The surface of interest on this bacterial ferredoxin combined cysteine-containing loops, a nonpolar patch of methionine, leucine and valine, and flanking aspartates and glutamates. The binder built to cover it was a helical minibinder of 93 residues. All structures and binding changes described here were computed predictions, and none was observed experimentally.

Target sequence: MTPPAATDRDGAPEGEEGAMRVRVDTDKCCGSGMCVLTAPDVFDQRDEDGIVRLLDERPPEHAWPDVREAAVGCPAQAIEADED

Starting binder: RLSRKEYLRRQVKFAKNNKNHFIDVLKLEIKFIKELLKDEGFSEKDKEALKRFVKKMFGFFEEILDLFEELGVDEDLEIFMKKTIDELKDILN

Computed backbone of the complex, before any changes:
Amino acid sequence: MTPPAATDRDGAPEGEEGAMRVRVDTDKCCGSGMCVLTAPDVFDQRDEDGIVRLLDERPPEHAWPDVREAAVGCPAQAIEADED
Amino acid sequence: RLSRKEYLRRQVKFAKNNKNHFIDVLKLEIKFIKELLKDEGFSEKDKEALKRFVKKMFGFFEEILDLFEELGVDEDLEIFMKKTIDELKDILN
Repeated sequence: MTPPAATDRDGAPEGEEGAMRVRVDTDKCCGSGMCVLTAPDVFDQRDEDGIVRLLDERPPEHAWPDVREAAVGCPAQAIEADED
Repeated sequence: RLSRKEYLRRQVKFAKNNKNHFIDVLKLEIKFIKELLKDEGFSEKDKEALKRFVKKMFGFFEEILDLFEELGVDEDLEIFMKKTIDELKDILN
């Protein structure tokens, strides 16, 4: 095996390729709730005003497609999903 | 932890208490989606992701409309939601 260190599969820093950090800008948030619909484990919404609340800044890999969909569909561009 | 059913009820409650804001936000969302789908720089991969998002929206909004009718909201909200669902249907076609 050419990579016996298995840095990509085994001992590699896990945050290099697959790390996702999610940020929300509550000042931009319009309260649509679409992010909670799309990724309910990552986003929450206040009952009183609908403002988004971030539940998990570094979601597990299985949630990443849902986070990307939420960020793409956000009309106020209040969601940023940074991938290293 | 929020189930889909509880999330739907929270959205209906929000719409009832914040009618104008709810309508304005959804109008903005629909406009944004339409603009992205027309953007020639928007990759086919991203267009597919956006269309999957719209399919989720469509199904979710049909459920919200059912709850609007069941729980009794302003007629304006029902009319707007029906119009919005029709627009999503057109986008998917």

Each variant carried substitutions in the binder and was compared with its parent, the best design up to that point.

## Variant 1: F14Y and F61S

Under F14Y and F61S, predicted affinity for the target held steady. The starting binder could not be placed reliably on the target, so there were no earlier contacts to compare. Y14, in the binder's first helix, only grazed target C30, G31 and D49, while S61, in its third, made no lasting contact. Neither substitution was kept.

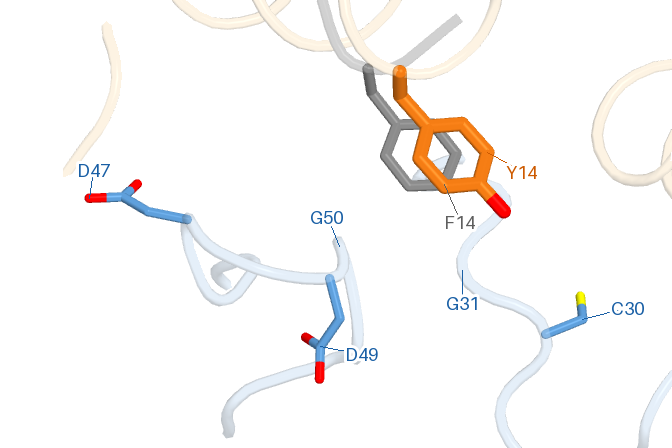
F14Y is shown with the old side chain in gray, the new one in orange, and target residues including C30, G31 and D49 in blue. Here and below, any dashes link polar atoms that lie close in one sampled model; a bond that most other predictions lack is treated as absent in the text.

## Variant 2: F32Y

F32Y seemed to leave modelled affinity where it was. The tyrosine, in the binder's second helix, lay against target G73, C74 and P75 and hydrogen-bonded to the backbone of C74. These contacts brought no clear advantage over the starting design, which remained the parent.

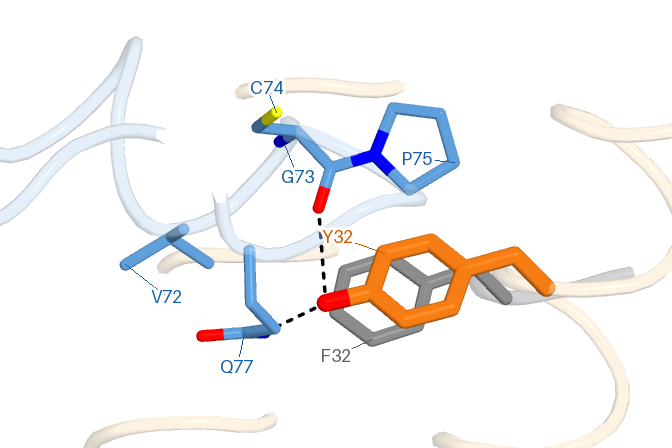
F32Y is shown beside target G73, C74 and P75.

## Variant 3: Q11H and E29T

Next came Q11H in the first helix and E29T in the second, and the result was predicted to bind more loosely than the parent. Neither design settled into a dependable position on the target, so contacts could not explain the loss. The pair was dropped.

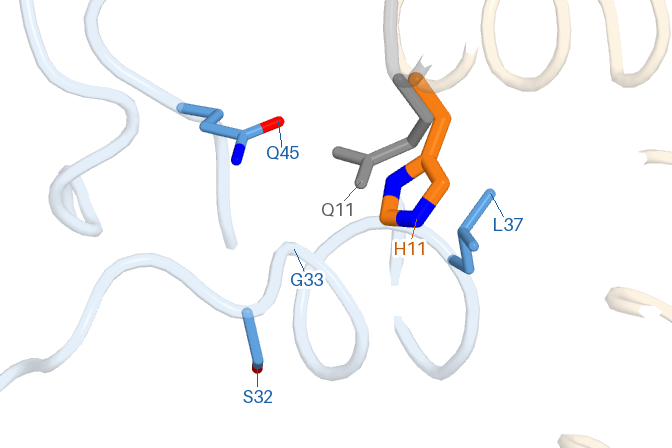
Q11H is shown with target S32, G33, L37 and Q45.

## Variant 4: F14L and A49I

When F14L and A49I went into the binder, predicted affinity rose, and a defined binding arrangement emerged. L14 in the first helix rested against the target loop at D49 and G50. In the third helix, binder I49 met target R68, E69 and V72.

Isoleucine offered more nonpolar surface than alanine for covering a valine and the carbon stems of charged side chains, and leucine may have fitted the loop better than an aromatic ring. Either could have driven the gain, and both were carried forward.

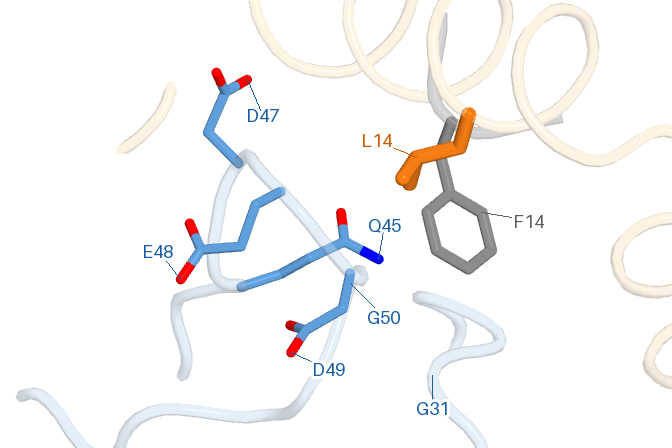
F14L is shown near target D47, E48, D49 and G50.

## Variant 5: F32Y

The expected effect on affinity of F32Y, now in the new parent: none. Binder F32 already lay against target G73, C74 and P75. Tyrosine preserved those contacts and added a hydrogen bond to the backbone of target V72. The ring probably did the useful work, with the hydroxyl merely trading water for a protein partner. F32 stayed.

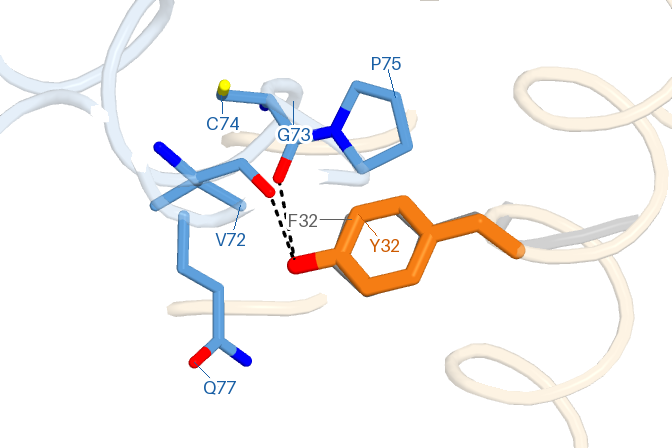
F32Y is shown with target V72, G73, C74 and P75.

## Variant 6: L2Y and E29G

Under L2Y and E29G, computed affinity went down sharply. In the parent, L2 in the opening loop brushed target V36, P40 and D44, and binder E29 leaned on target M34 and P75. The variant had no reliable placement and was discarded. Glycine may have removed useful contact and loosened the second helix, or tyrosine may have been too bulky.

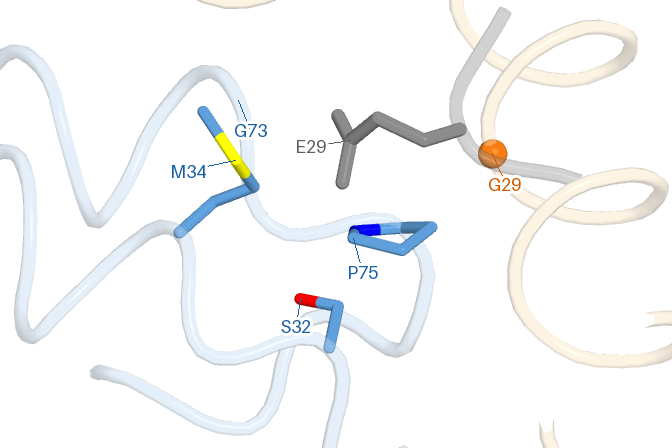
E29G is shown near target S32, M34 and P75.

## Variant 7: R1F and I49Q

R1F and I49Q appeared to leave predicted affinity lower. At the binder's tip, R1 had touched target P40 and formed a salt bridge with D41, while binder I49 had covered target R68, E69 and V72. The variant's position became uncertain. Losing either the polar partner for D41 or the nonpolar cover for V72 could have been responsible, and the parent stood.

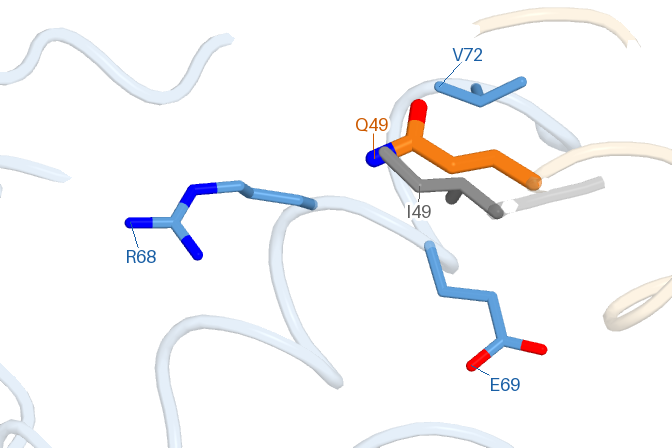
I49Q is shown with target R68, E69 and V72.

## Variant 8: K13E and L50Q

K13E and L50Q were evaluated together, giving a looser predicted binder than the parent. K13, in the first helix, had skimmed target D47, whereas glutamate made no steady contact and may have been repelled by that acidic loop. In the third helix, L50 had sat against target V72, but glutamine only grazed V72 and G73.

Binder F53 and K56 gained contact with target E69, but binder R1 lost its hold on target P40 and its salt bridge to D41, and binder E29 left target M34. Neither substitution was kept.

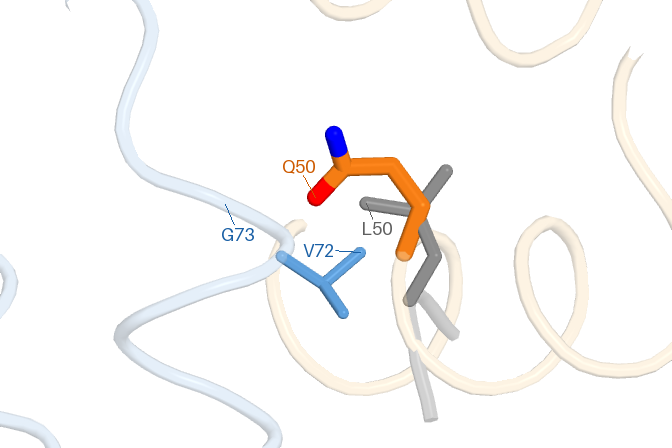
L50Q is shown beside target V72 and G73.

## Variant 9: R1S and F53H

When R1S and F53H were put in, predicted affinity rose markedly. F53, in the third helix, had contacted target M34 and G73. Histidine kept both contacts and hydrogen-bonded to target E69, so a polar ring plausibly suited this border between nonpolar and acidic surface. Binder S1 stayed against target P40 and replaced the salt bridge to D41 with a hydrogen bond.

Elsewhere, binder L28 reached target C30, and binder E29 exchanged contact with target M34 for a hydrogen bond to S32. Binder L50 eased away from target V72, and binder K56 lost its salt bridge to target D66. Both substitutions were carried forward, with their separate contributions unknown.

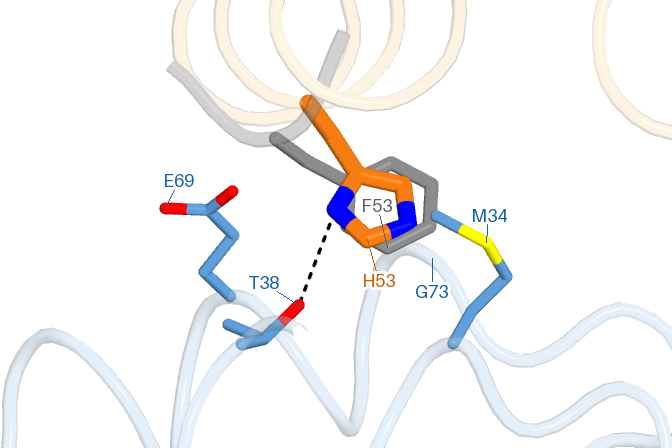
F53H is shown with target M34, T38, E69 and G73.

## Variant 10: L14I

The modelled effect of L14I on affinity: strongly detrimental. Leucine had lain against target D49 and G50, but isoleucine reached only D49. A new hydrogen bond from binder N18 to the backbone of target E48 did not compensate. Because the two side chains were the same size, shape was the likely cause, with isoleucine branching too near the backbone to fit. L14 stayed.

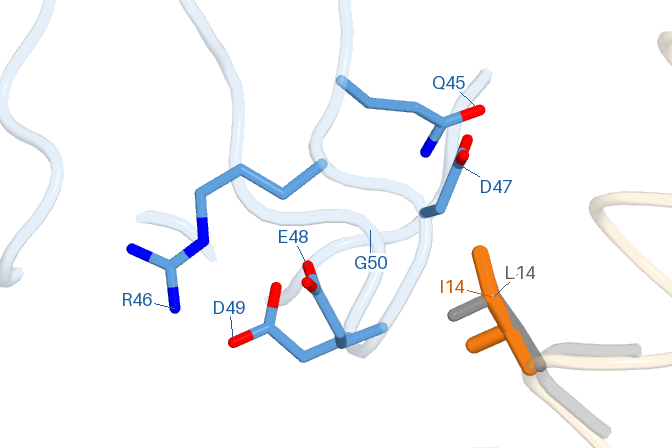
L14I is shown near target E48, D49 and G50.

## Variant 11: F42S and L50Y

Under F42S and L50Y, predicted affinity went down. F42, in a binder loop, had lightly touched target V72, and serine lost that touch. Y50 pressed more closely on target V72 than leucine had, so the contacts did not readily explain the decline. The binder's own packing may have suffered, and the pair was dropped.

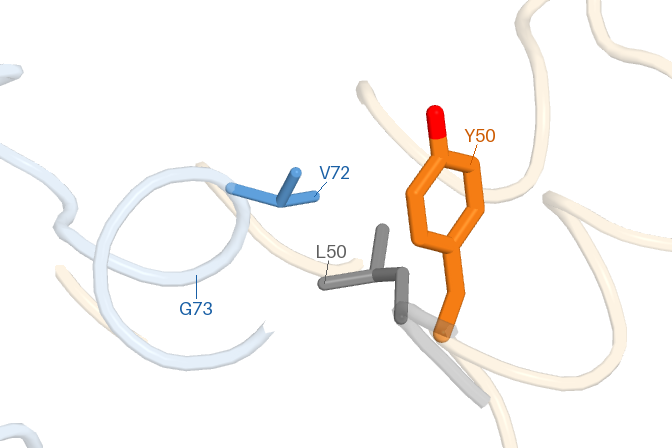
L50Y is shown beside target V72 and G73.

## Variant 12: R10H and D46V

R10H and D46V seemed to leave computed affinity far lower. From the first helix, R10 had formed salt bridges with target D44 and D47 and a hydrogen bond to the backbone of Q45. Binder D46, in the third helix, had only brushed target V72. The variant could not be positioned with confidence and was set aside. Histidine, shorter and mostly uncharged, was the likelier culprit, though it was not tested alone.

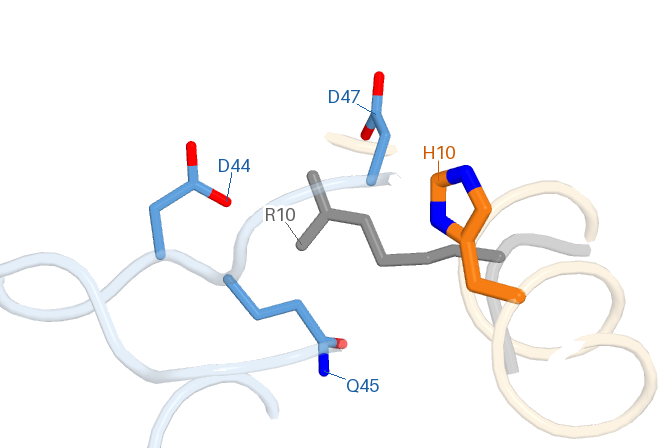
R10H is shown with target D44, Q45 and D47.

## Variant 13: R10L and M57Y

The next pair was R10L and M57Y, and the result was predicted to bind far more loosely than the parent. L10 touched target Q45 and D47 but could not make arginine's salt bridges or hydrogen bond. In the third helix, Y57 kept methionine's contact with target M34 and added L37. Binder H53 lost target M34 and gained T38, while binder L28 lost target C30.

This discarded pair again suggested that the acidic loop favored arginine, although crowding by tyrosine may have contributed.

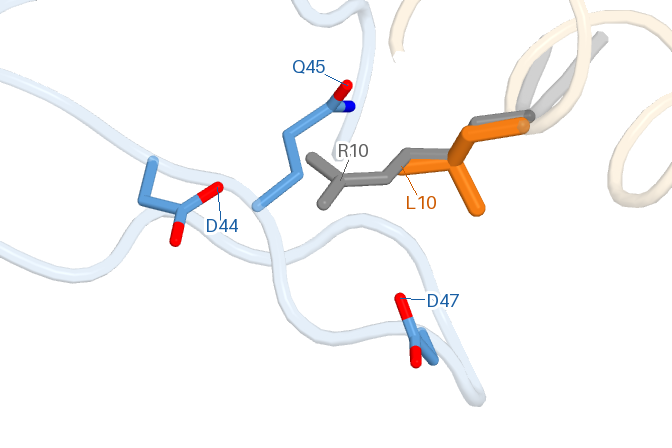
R10L is shown with target D44, Q45 and D47.

## Variant 14: Q11T and L50V

When Q11T and L50V went in, predicted affinity fell steeply. Binder Q11 had hydrogen-bonded to target Q45, and binder L50 had skimmed target V72 and G73. No dependable arrangement remained. Both replacements were shorter and branched near the backbone, which may have cost reach and helix stability. The parent was retained.

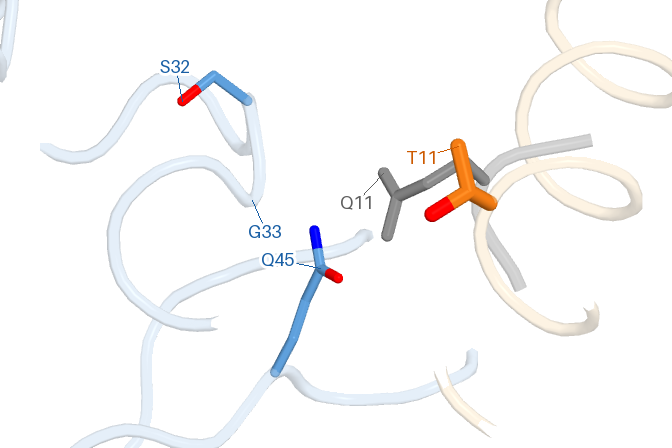
Q11T is shown near target S32, G33 and Q45.

## Variant 15: K56R and T84S

The predicted effect of K56R and T84S on affinity: beneficial. K56, in the third helix, had formed a salt bridge with target E69. Arginine bridged both D66 and E69 and lay along target L37 and T38, probably helped by its longer reach and broad charged tip. Binder S1 drew closer to target D41, and binder E29 to target S32 and M34, while binder L28 and H53 lost target C30 and G73, respectively.

Position 84, in the fourth helix, made no lasting target contact before or after. That made K56R the more plausible cause, without proving it. Both were carried forward.

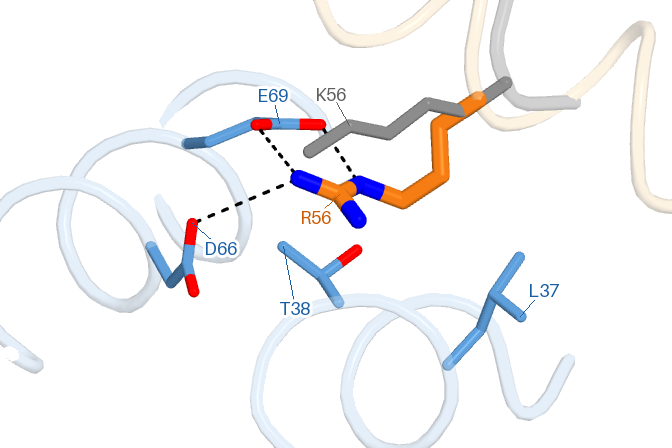
K56R is shown with target L37, T38, D66 and E69.

## Variant 16: Y7F and F42H

Under Y7F and F42H, modelled affinity held steady. In the first helix, F7 lost tyrosine's hydrogen bond to the backbone of target G33 but still covered G33, V36 and L37. Binder H42 gave up a faint contact with target V72, and binder H53 gained a backbone hydrogen bond to target E69. The ring at position 7 seemed to matter more than its hydroxyl, unless opposing effects cancelled. The parent stood.

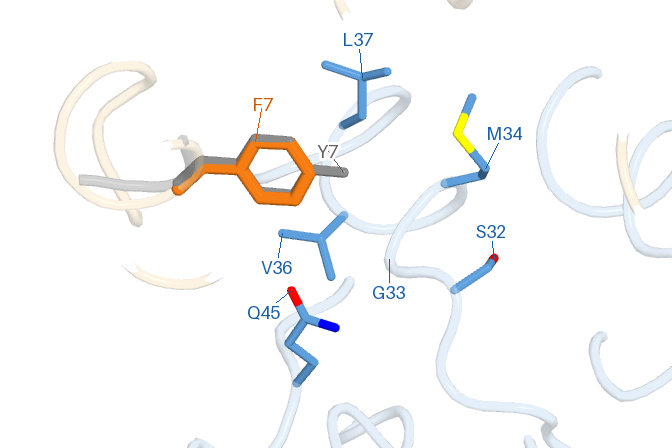
Y7F is shown beside target G33, V36 and L37.

## Variant 17: L2I

L2I appeared to leave predicted affinity higher. Leucine and isoleucine alike only brushed target V36, P40 and D44 from the binder's opening loop, so the contacts did not explain the gain. The substitution was kept.

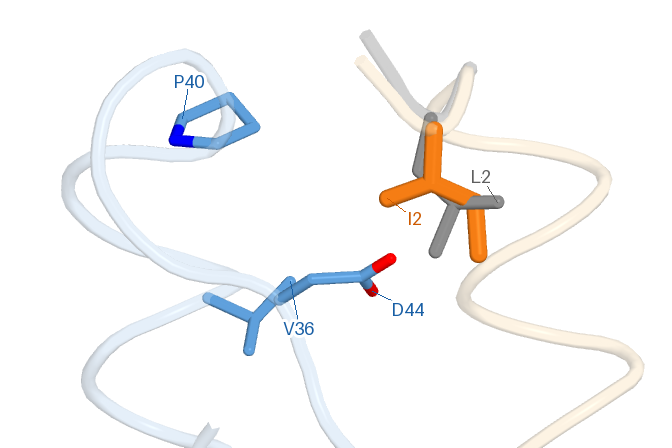
L2I is shown with target V36, P40 and D44.

## What the predictions favored

Variant 17 was the best design overall, with far better predicted binding than the start. It carried R1S, L2I, F14L, A49I, F53H, K56R and T84S.

Final binder: SISRKEYLRRQVKLAKNNKNHFIDVLKLEIKFIKELLKDEGFSEKDKEILKRHVKRMFGFFEEILDLFEELGVDEDLEIFMKKSIDELKDILN

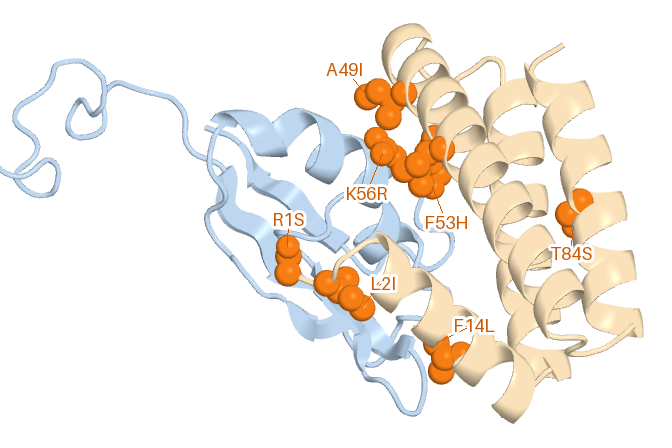
The final complex is shown with the target in pale blue, the binder in pale orange, and side chains that differ from the start as orange spheres.

The predictions favored long, positive side chains opposite the target's acidic clusters: binder R10 for target D44 and D47, and binder R56 for target D66 and E69, with binder R52 also pairing with E69. Hydrogen bonds accompanied them, from binder S1, Q11, H21, E29 and H53 to target D41, Q45, the C30 backbone, S32 and E69, respectively.

The nonpolar contacts appeared to need well-fitted shapes. These were leucine at binder position 14 against target D49 and G50, isoleucine at 49 and leucine at 50 over target V72, and aromatic rings at 7 and 32, where a hydroxyl seemed optional. Binder M57 and F60 covered target M34, and isoleucine was preferred to leucine at binder position 2.

The clearest thing to avoid was isoleucine at binder position 14. Less directly, because the substitutions came in pairs, the predictions also argued against replacing the binder's R10, shortening its Q11 or E29, and putting glutamine at its positions 49 or 50.